Side-chain swaps in a minibinder for a MoaD/ThiS family protein

The target, a MoaD/ThiS family protein from Phenylobacterium sp.: MPDVMSKAPETTSANTTILFFGAVGDRLGRSHRVHVPPGGISLNELKALIATQLPEGAAALAASGVRAAVSQVLVIDDGYIHPGAEVAFFSAFSGG

The starting binder, 89 residues long: SLLDEGLGLRYQFAVVARSVAKIGDPRLSRIFNSKEPRLRNGIEKLIKQLKVFEAGKSKIPRAELIRKMSGLQREVDELWDLVAEKQRQ

The two are predicted to dock like this:
């Protein structure tokens, strides 16, 4: 069993893609992949997971005006993330 | 990059469109549909212009691209707010 040599799915396999746009993306990169367990997680739990995996995650996602969408449907309150969902975070475009 | 900002705008517009469809409210749908062709075409044109700009081949000044993008962003933001308001109801 080459488990010791495997690196890619240290938490099993990533199944969910997080996209970052605008200032959030400038801080965190364009995308990140995470593993969402079969029962799913909340959007707030996802933000916490991102904060543990990316150094600026907590600050970037807590910034004022950050919007979110799950599977291309906007989320106002805490939303539900199922495995395989596509989640996007957007900062407001400043326009200069 | 400006192109990244434009791609984000396009994604936001797609989110609005999908959210409008999911809600199914006739008034919200009518407002969105009245604006959709112009916004879609404007955003697609902007993306093409931003790609030319990213390649260093644009004759359009950066400031003009920012002004065009900001105008489209404001309209998408307005629609986003309408969708969000409807979801709270």
């Amino acid at each position: 069993m080459p488990d010791v040599m495997s690196k890619a799915p240290e938490t099993t396999s990533a199944n969910t893609t997080i996209l970052f746009f605008g200032a959030v993306g400038d801080r965190l990169g364009r995308s990140h992949r995470v593993h969402v367990p079969p029962g799913g997680i909340s959007l707030n739990e996802l933000k916490a997971l991102i904060a543990t995996q990316l150094p600026e995650g907590a600050a970037a996602l807590a910034a004022s005006g950050v919007r979110a969408a799950v599977s291309q449907v906007l989320v106002i309150d805490d939303g539900y993330i199922h495995p395989g969902a596509e989640v996007a975070f957007f900062s407001a475009f400043s326009g200069g | 990059s400006l192109l990244d900002e434009g791609l984000g705008l396009r994604y936001q517009f797609a989110v609005v469109a999908r959210s409008v469809a999911k809600i199914g409210d006739p008034r919200l749908s009518r407002i969105f549909n009245s604006k959709e062709p112009r916004l879609r075409n404007g955003i697609e044109k902007l993306i093409k212009q931003l790609k030319v700009f990213e390649a260093g081949k644009s004759k359009i000044p950066r400031a003009e691209l920012i002004r065009k993008m900001s105008g489209l962003q404001r309209e998408v933001d307005e629609l986003w707010d309408l969708v969000a308001e409807k979801q709270r109801q």

The target site combines nonpolar strand residues (Leu19, Phe21, Ala69, Ala88, Phe90) with loops bearing Gln72, Val73, Leu74, Ile76 and Phe93. Its charges come from Asp26, Arg67 and Glu86. The binder meets it with helices 1 and 3.

Every structure and binding outcome here is a prediction drawn from a modeled interface, not a measurement. Each variant makes one swap in the parent sequence, the best design so far, and a swap is carried forward only where stated.

1. Binder Asp81, in helix 3, forms a salt bridge with target Arg67. Would the D81A variant be a stronger or a weaker candidate for binding?

Prediction: Weaker, it seems. Ala81 has no steady contact, and binder Ser19 and Val83 stop resting against target Leu74. Binder Gln12 gains a hydrogen bond to target Arg67, but this apparently cannot replace the charge pair.

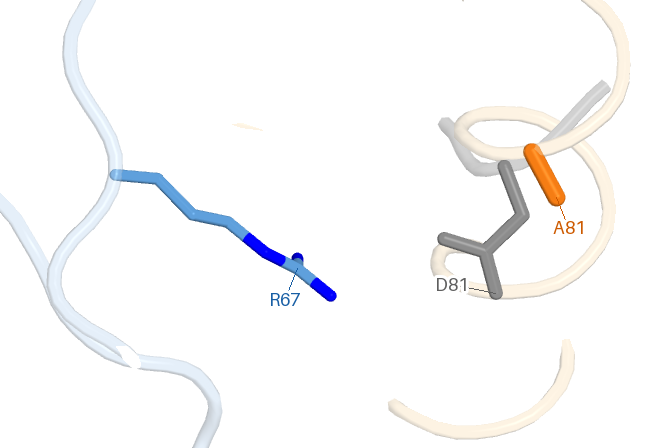
D81A beside target Arg67, with the old side chain in gray, the new one in orange and the target residue in blue. Throughout, dashed lines are the polar contacts of just the one model drawn; a bond that most other predictions lack is treated as absent in the text.

2. Binder Leu7, in helix 1, only grazes target Phe21. Should the L7M variant bind worse than the parent sequence?

Prediction: No, about the same. Met7 grazes the same ring, so exchanging these nonpolar side chains at the fringe probably matters little.

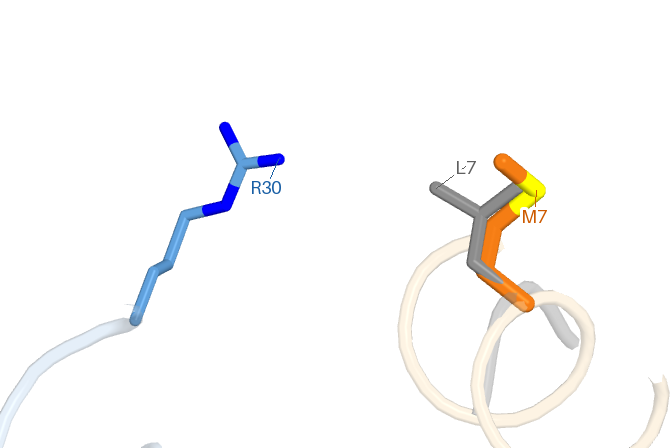
L7M, shown with target Arg30.

3. Binder Gln12, in helix 1, lies against target Phe90. Is Q12W affinity-enhancing, affinity-reducing or neutral?

Prediction: Affinity-reducing. Trp12 reaches target Arg67, Leu74 and Phe90, but binder Tyr11 loses packing with target Leu19 and Glu86, and binder Val15 with target Ala69. The large ring seems to make its contacts at its neighbors' expense.

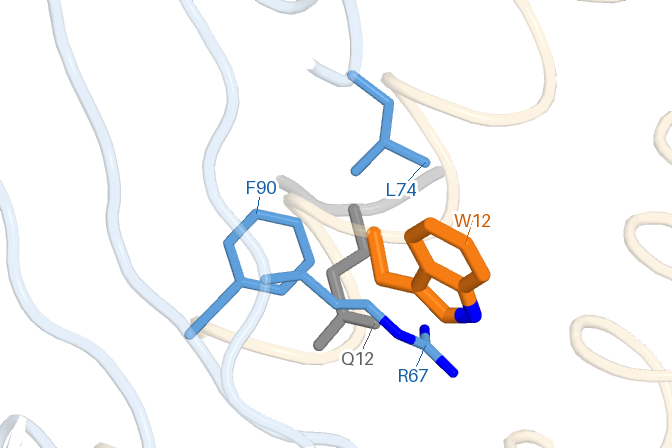
Q12W with target Arg67, Leu74 and Phe90.

4. Binder Val15, in helix 1, nestles among target Ala69, Gln72, Val73 and Leu74. Would V15P make a stronger or a weaker candidate?

Prediction: Far weaker. The variant cannot be placed reliably on the target. Proline lacks a backbone amide hydrogen and probably distorts the helix in the middle of the interface.

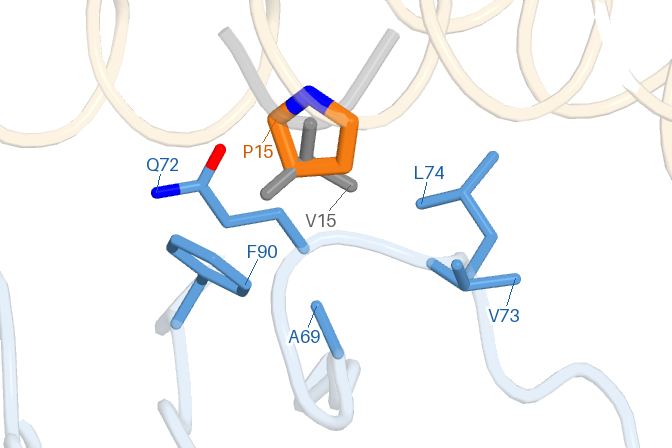
V15P with target Ala69, Gln72, Val73, Leu74 and Phe90.

5. Binder Lys22, in helix 1, leans on target Val73. Should the K22V variant bind worse than the parent sequence?

Prediction: No, it should bind better, and K22V joins the parent sequence. Val22 only brushes target Val73, while binder Arg18 and Gln87 lose packing with target Val73 and Leu74, respectively. These contacts do not explain the gain.

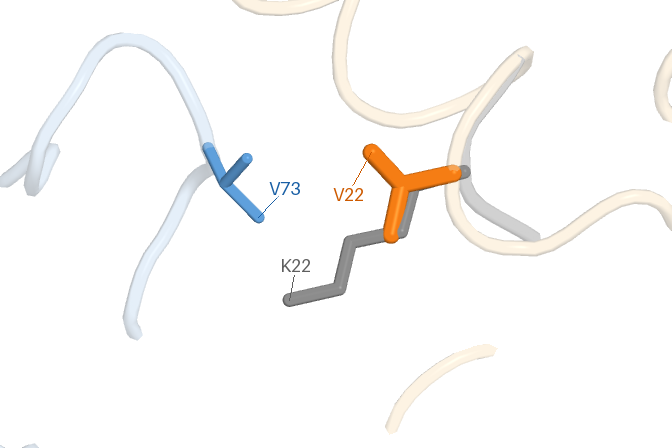
K22V beside target Val73.

6. Binder Ala14, in helix 1, makes marginal contact with target Gln72. Does A14K enhance affinity, reduce it or leave it unchanged?

Prediction: About unchanged. Lys14 is just as marginal, and binder Glu5 and Met69 lose touch with target Phe93. The position is probably exposed enough to accept a long, charged side chain.

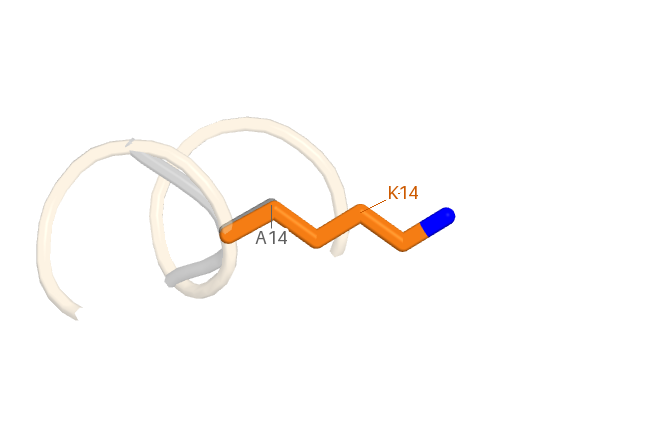
A14K, with no target residue near enough to draw.

7. Binder Val83, in helix 3, rests against target Leu74. Would V83I be a stronger or a weaker candidate?

Prediction: Much weaker, it seems. Ile83 keeps that contact, but binder Asp81 loses its salt bridge to target Arg67, and binder Arg88 leaves target Ile76. One extra carbon may be enough to shift this end of the helix.

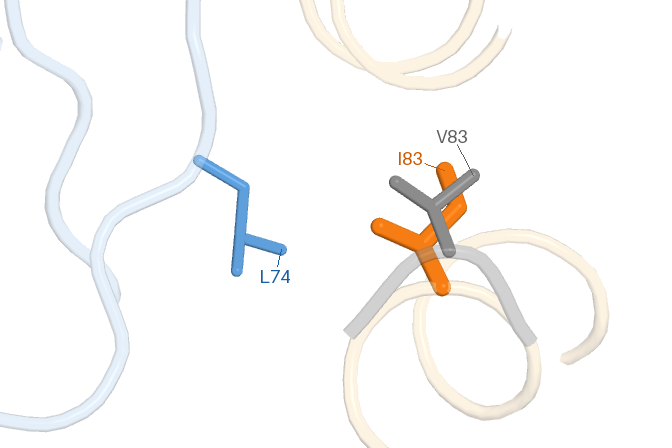
V83I beside target Leu74.

8. Binder Ser19, in helix 1, touches target Leu74 and hydrogen-bonds to its backbone. Should S19I bind worse than the parent sequence?

Prediction: Yes, far worse. No trustworthy bound arrangement emerges. Isoleucine has no hydroxyl for that bond, and its branched bulk probably crowds the target loop.

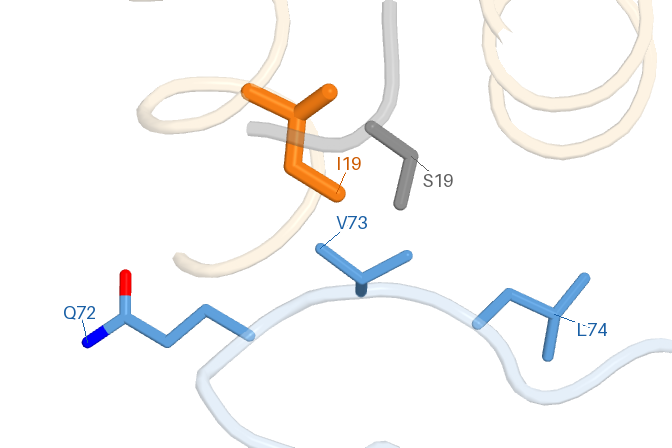
S19I with target Gln72, Val73 and Leu74.

9. S19M replaces the same binder serine, the partner of the target Leu74 backbone. Is this swap affinity-enhancing, affinity-reducing or neutral?

Prediction: Strongly affinity-reducing. Met19 contacts target Val73 and Leu74, but the hydrogen bond is gone, as is the bridge from binder Asp81 to target Arg67. With branched and flexible replacements both faring badly, serine's small size and hydroxyl are the likely assets.

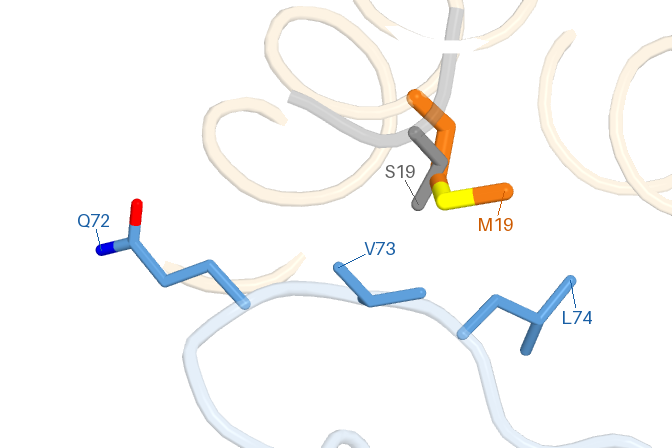
S19M with target Gln72, Val73 and Leu74.

10. Binder Met69, in helix 3, sits against target Phe93. Would M69L be a stronger or a weaker candidate?

Prediction: Neither; it seems equivalent. Binder Leu69 meets the same ring, which apparently accepts either nonpolar partner.

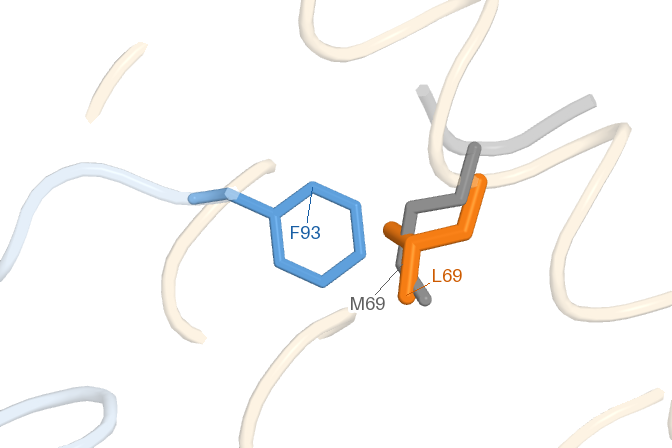
M69L beside target Phe93.

11. Binder Trp80, in helix 3, spans target Arg67, Leu74 and Phe90. Should the W80L variant bind worse than the parent sequence?

Prediction: No, it should bind far better, and W80L is carried forward alongside K22V. Leu80 still contacts target Arg67 and Leu74. Binder Val15 now reaches target Phe90, and binder Leu2 and Gln73 gain target Phe93 and Ala92, respectively. The smaller side chain may let the helices settle more favorably, outweighing losses that include the salt bridge from binder Asp77 to target Arg67.

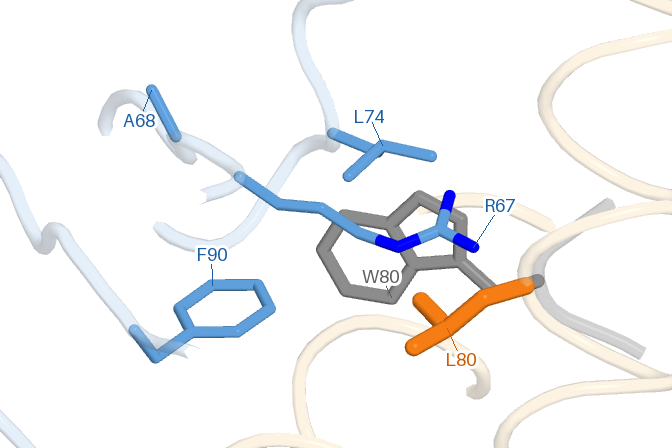
W80L with target Arg67, Ala68, Leu74 and Phe90.

12. Binder Val15 now lies among target Ala69, Gln72, Leu74 and Phe90. Does V15E enhance affinity, reduce it or leave it unchanged?

Prediction: It reduces affinity sharply, and the binder has no reliable placement. Burying a charge in this largely nonpolar patch is probably costly. Like proline, glutamate seems unable to reproduce valine's fit.

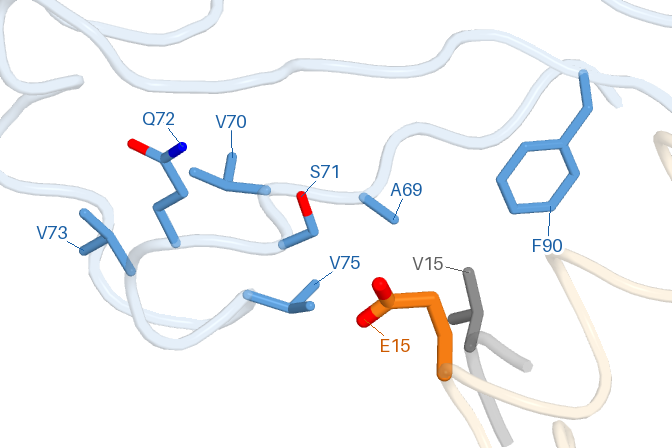
V15E among target residues including Ala69, Gln72, Val73 and Phe90.

13. Binder Gln12 still lies against target Phe90. Would Q12Y be a stronger or a weaker candidate?

Prediction: Far weaker. Tyr12 keeps that contact and adds a hydrogen bond to the target Ser91 backbone, but binder Leu2 and Glu5 come away from target Phe93. As with tryptophan, an aromatic ring here seems to disturb other helix 1 contacts.

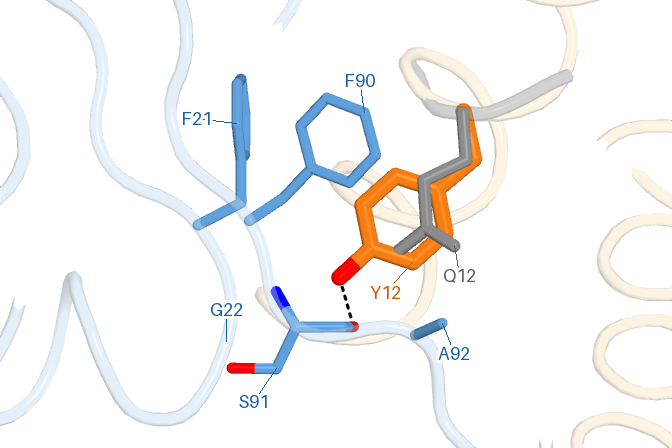
Q12Y with target Phe21, Gly22, Phe90, Ser91 and Ala92.

14. Binder Asp4, in helix 1, has no lasting contact with the target. Should D4K bind worse than the parent sequence?

Prediction: No, about the same. Lys4 forms a salt bridge with target Asp26, while binder Leu2 loses target Phe93. The changes may cancel, or a charge pair at the rim may be worth little.

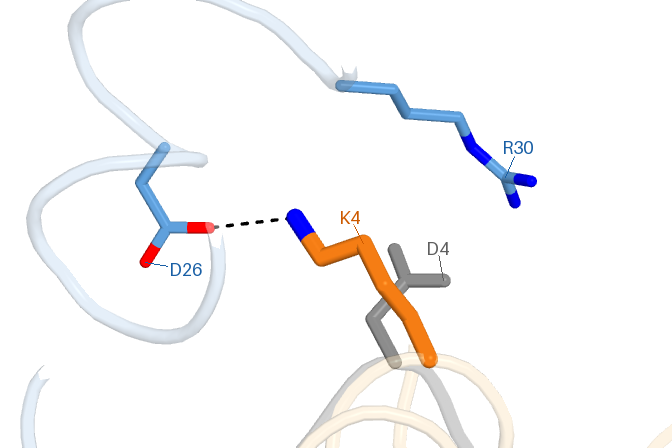
D4K with target Asp26 and Arg30.

15. In the current parent sequence, binder Val22 rests on target Val73. Is V22E affinity-enhancing, affinity-reducing or neutral?

Prediction: Neutral. Glu22 keeps the contact. Since glutamate serves about as well as valine, the earlier gain here may owe more to removing lysine than to adding a nonpolar group.

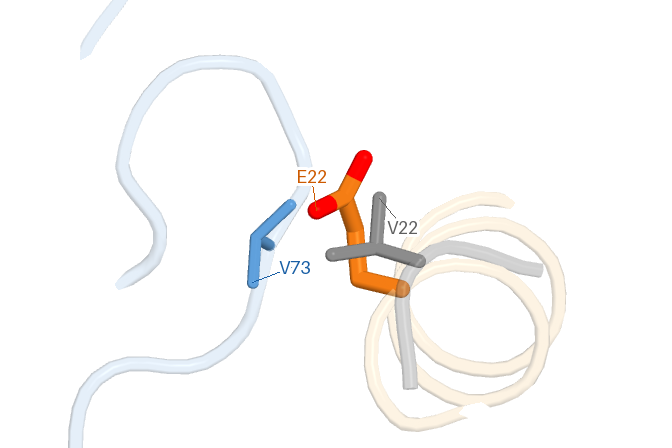
V22E beside target Val73.

16. Binder Tyr11, in helix 1, covers target Leu19, Phe21, Glu86 and Ala88 and hydrogen-bonds to that glutamate. Would Y11S be a stronger or a weaker candidate?

Prediction: Weaker, it seems. Ser11 retains only target Phe21. It is probably too short to cover the strands or bring its hydroxyl to target Glu86.

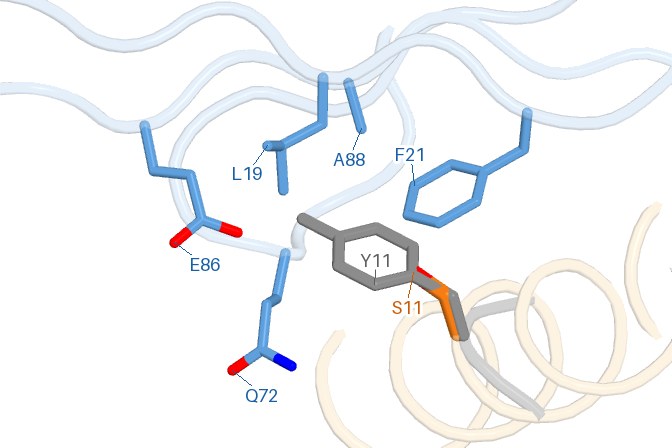
Y11S with target Leu19, Phe21, Gln72, Glu86 and Ala88.

The best design overall carries K22V and W80L. It is predicted to bind far better than the starting binder, and its interface is modeled with confidence.

Its sequence: SLLDEGLGLRYQFAVVARSVAVIGDPRLSRIFNSKEPRLRNGIEKLIKQLKVFEAGKSKIPRAELIRKMSGLQREVDELLDLVAEKQRQ

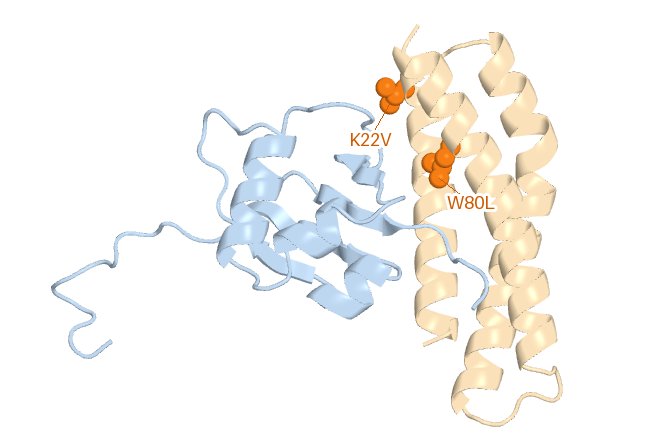
The final complex, with the target in pale blue, the binder in pale orange and the side chains changed by K22V and W80L as orange spheres.

What does this target want from a binder?

On binder helix 1, the predictions favor Tyr11 across the target strands, a compact nonpolar Val15 beside target Ala69 and Phe90, and a small Ser19 bonded to the target Leu74 backbone. On helix 3, they favor leucine over tryptophan at 80, valine over isoleucine at 83, and an acidic Asp81 facing target Arg67. Binder position 22 does better without lysine, while positions 4, 7, 14 and 69 tolerate the swaps tried.

The predictions argue against aromatic rings at binder position 12, proline or glutamate at 15, and larger nonpolar side chains at 19. Around target Leu74 and Phe90, they favor modest size, even where a bulkier residue would add contacts of its own.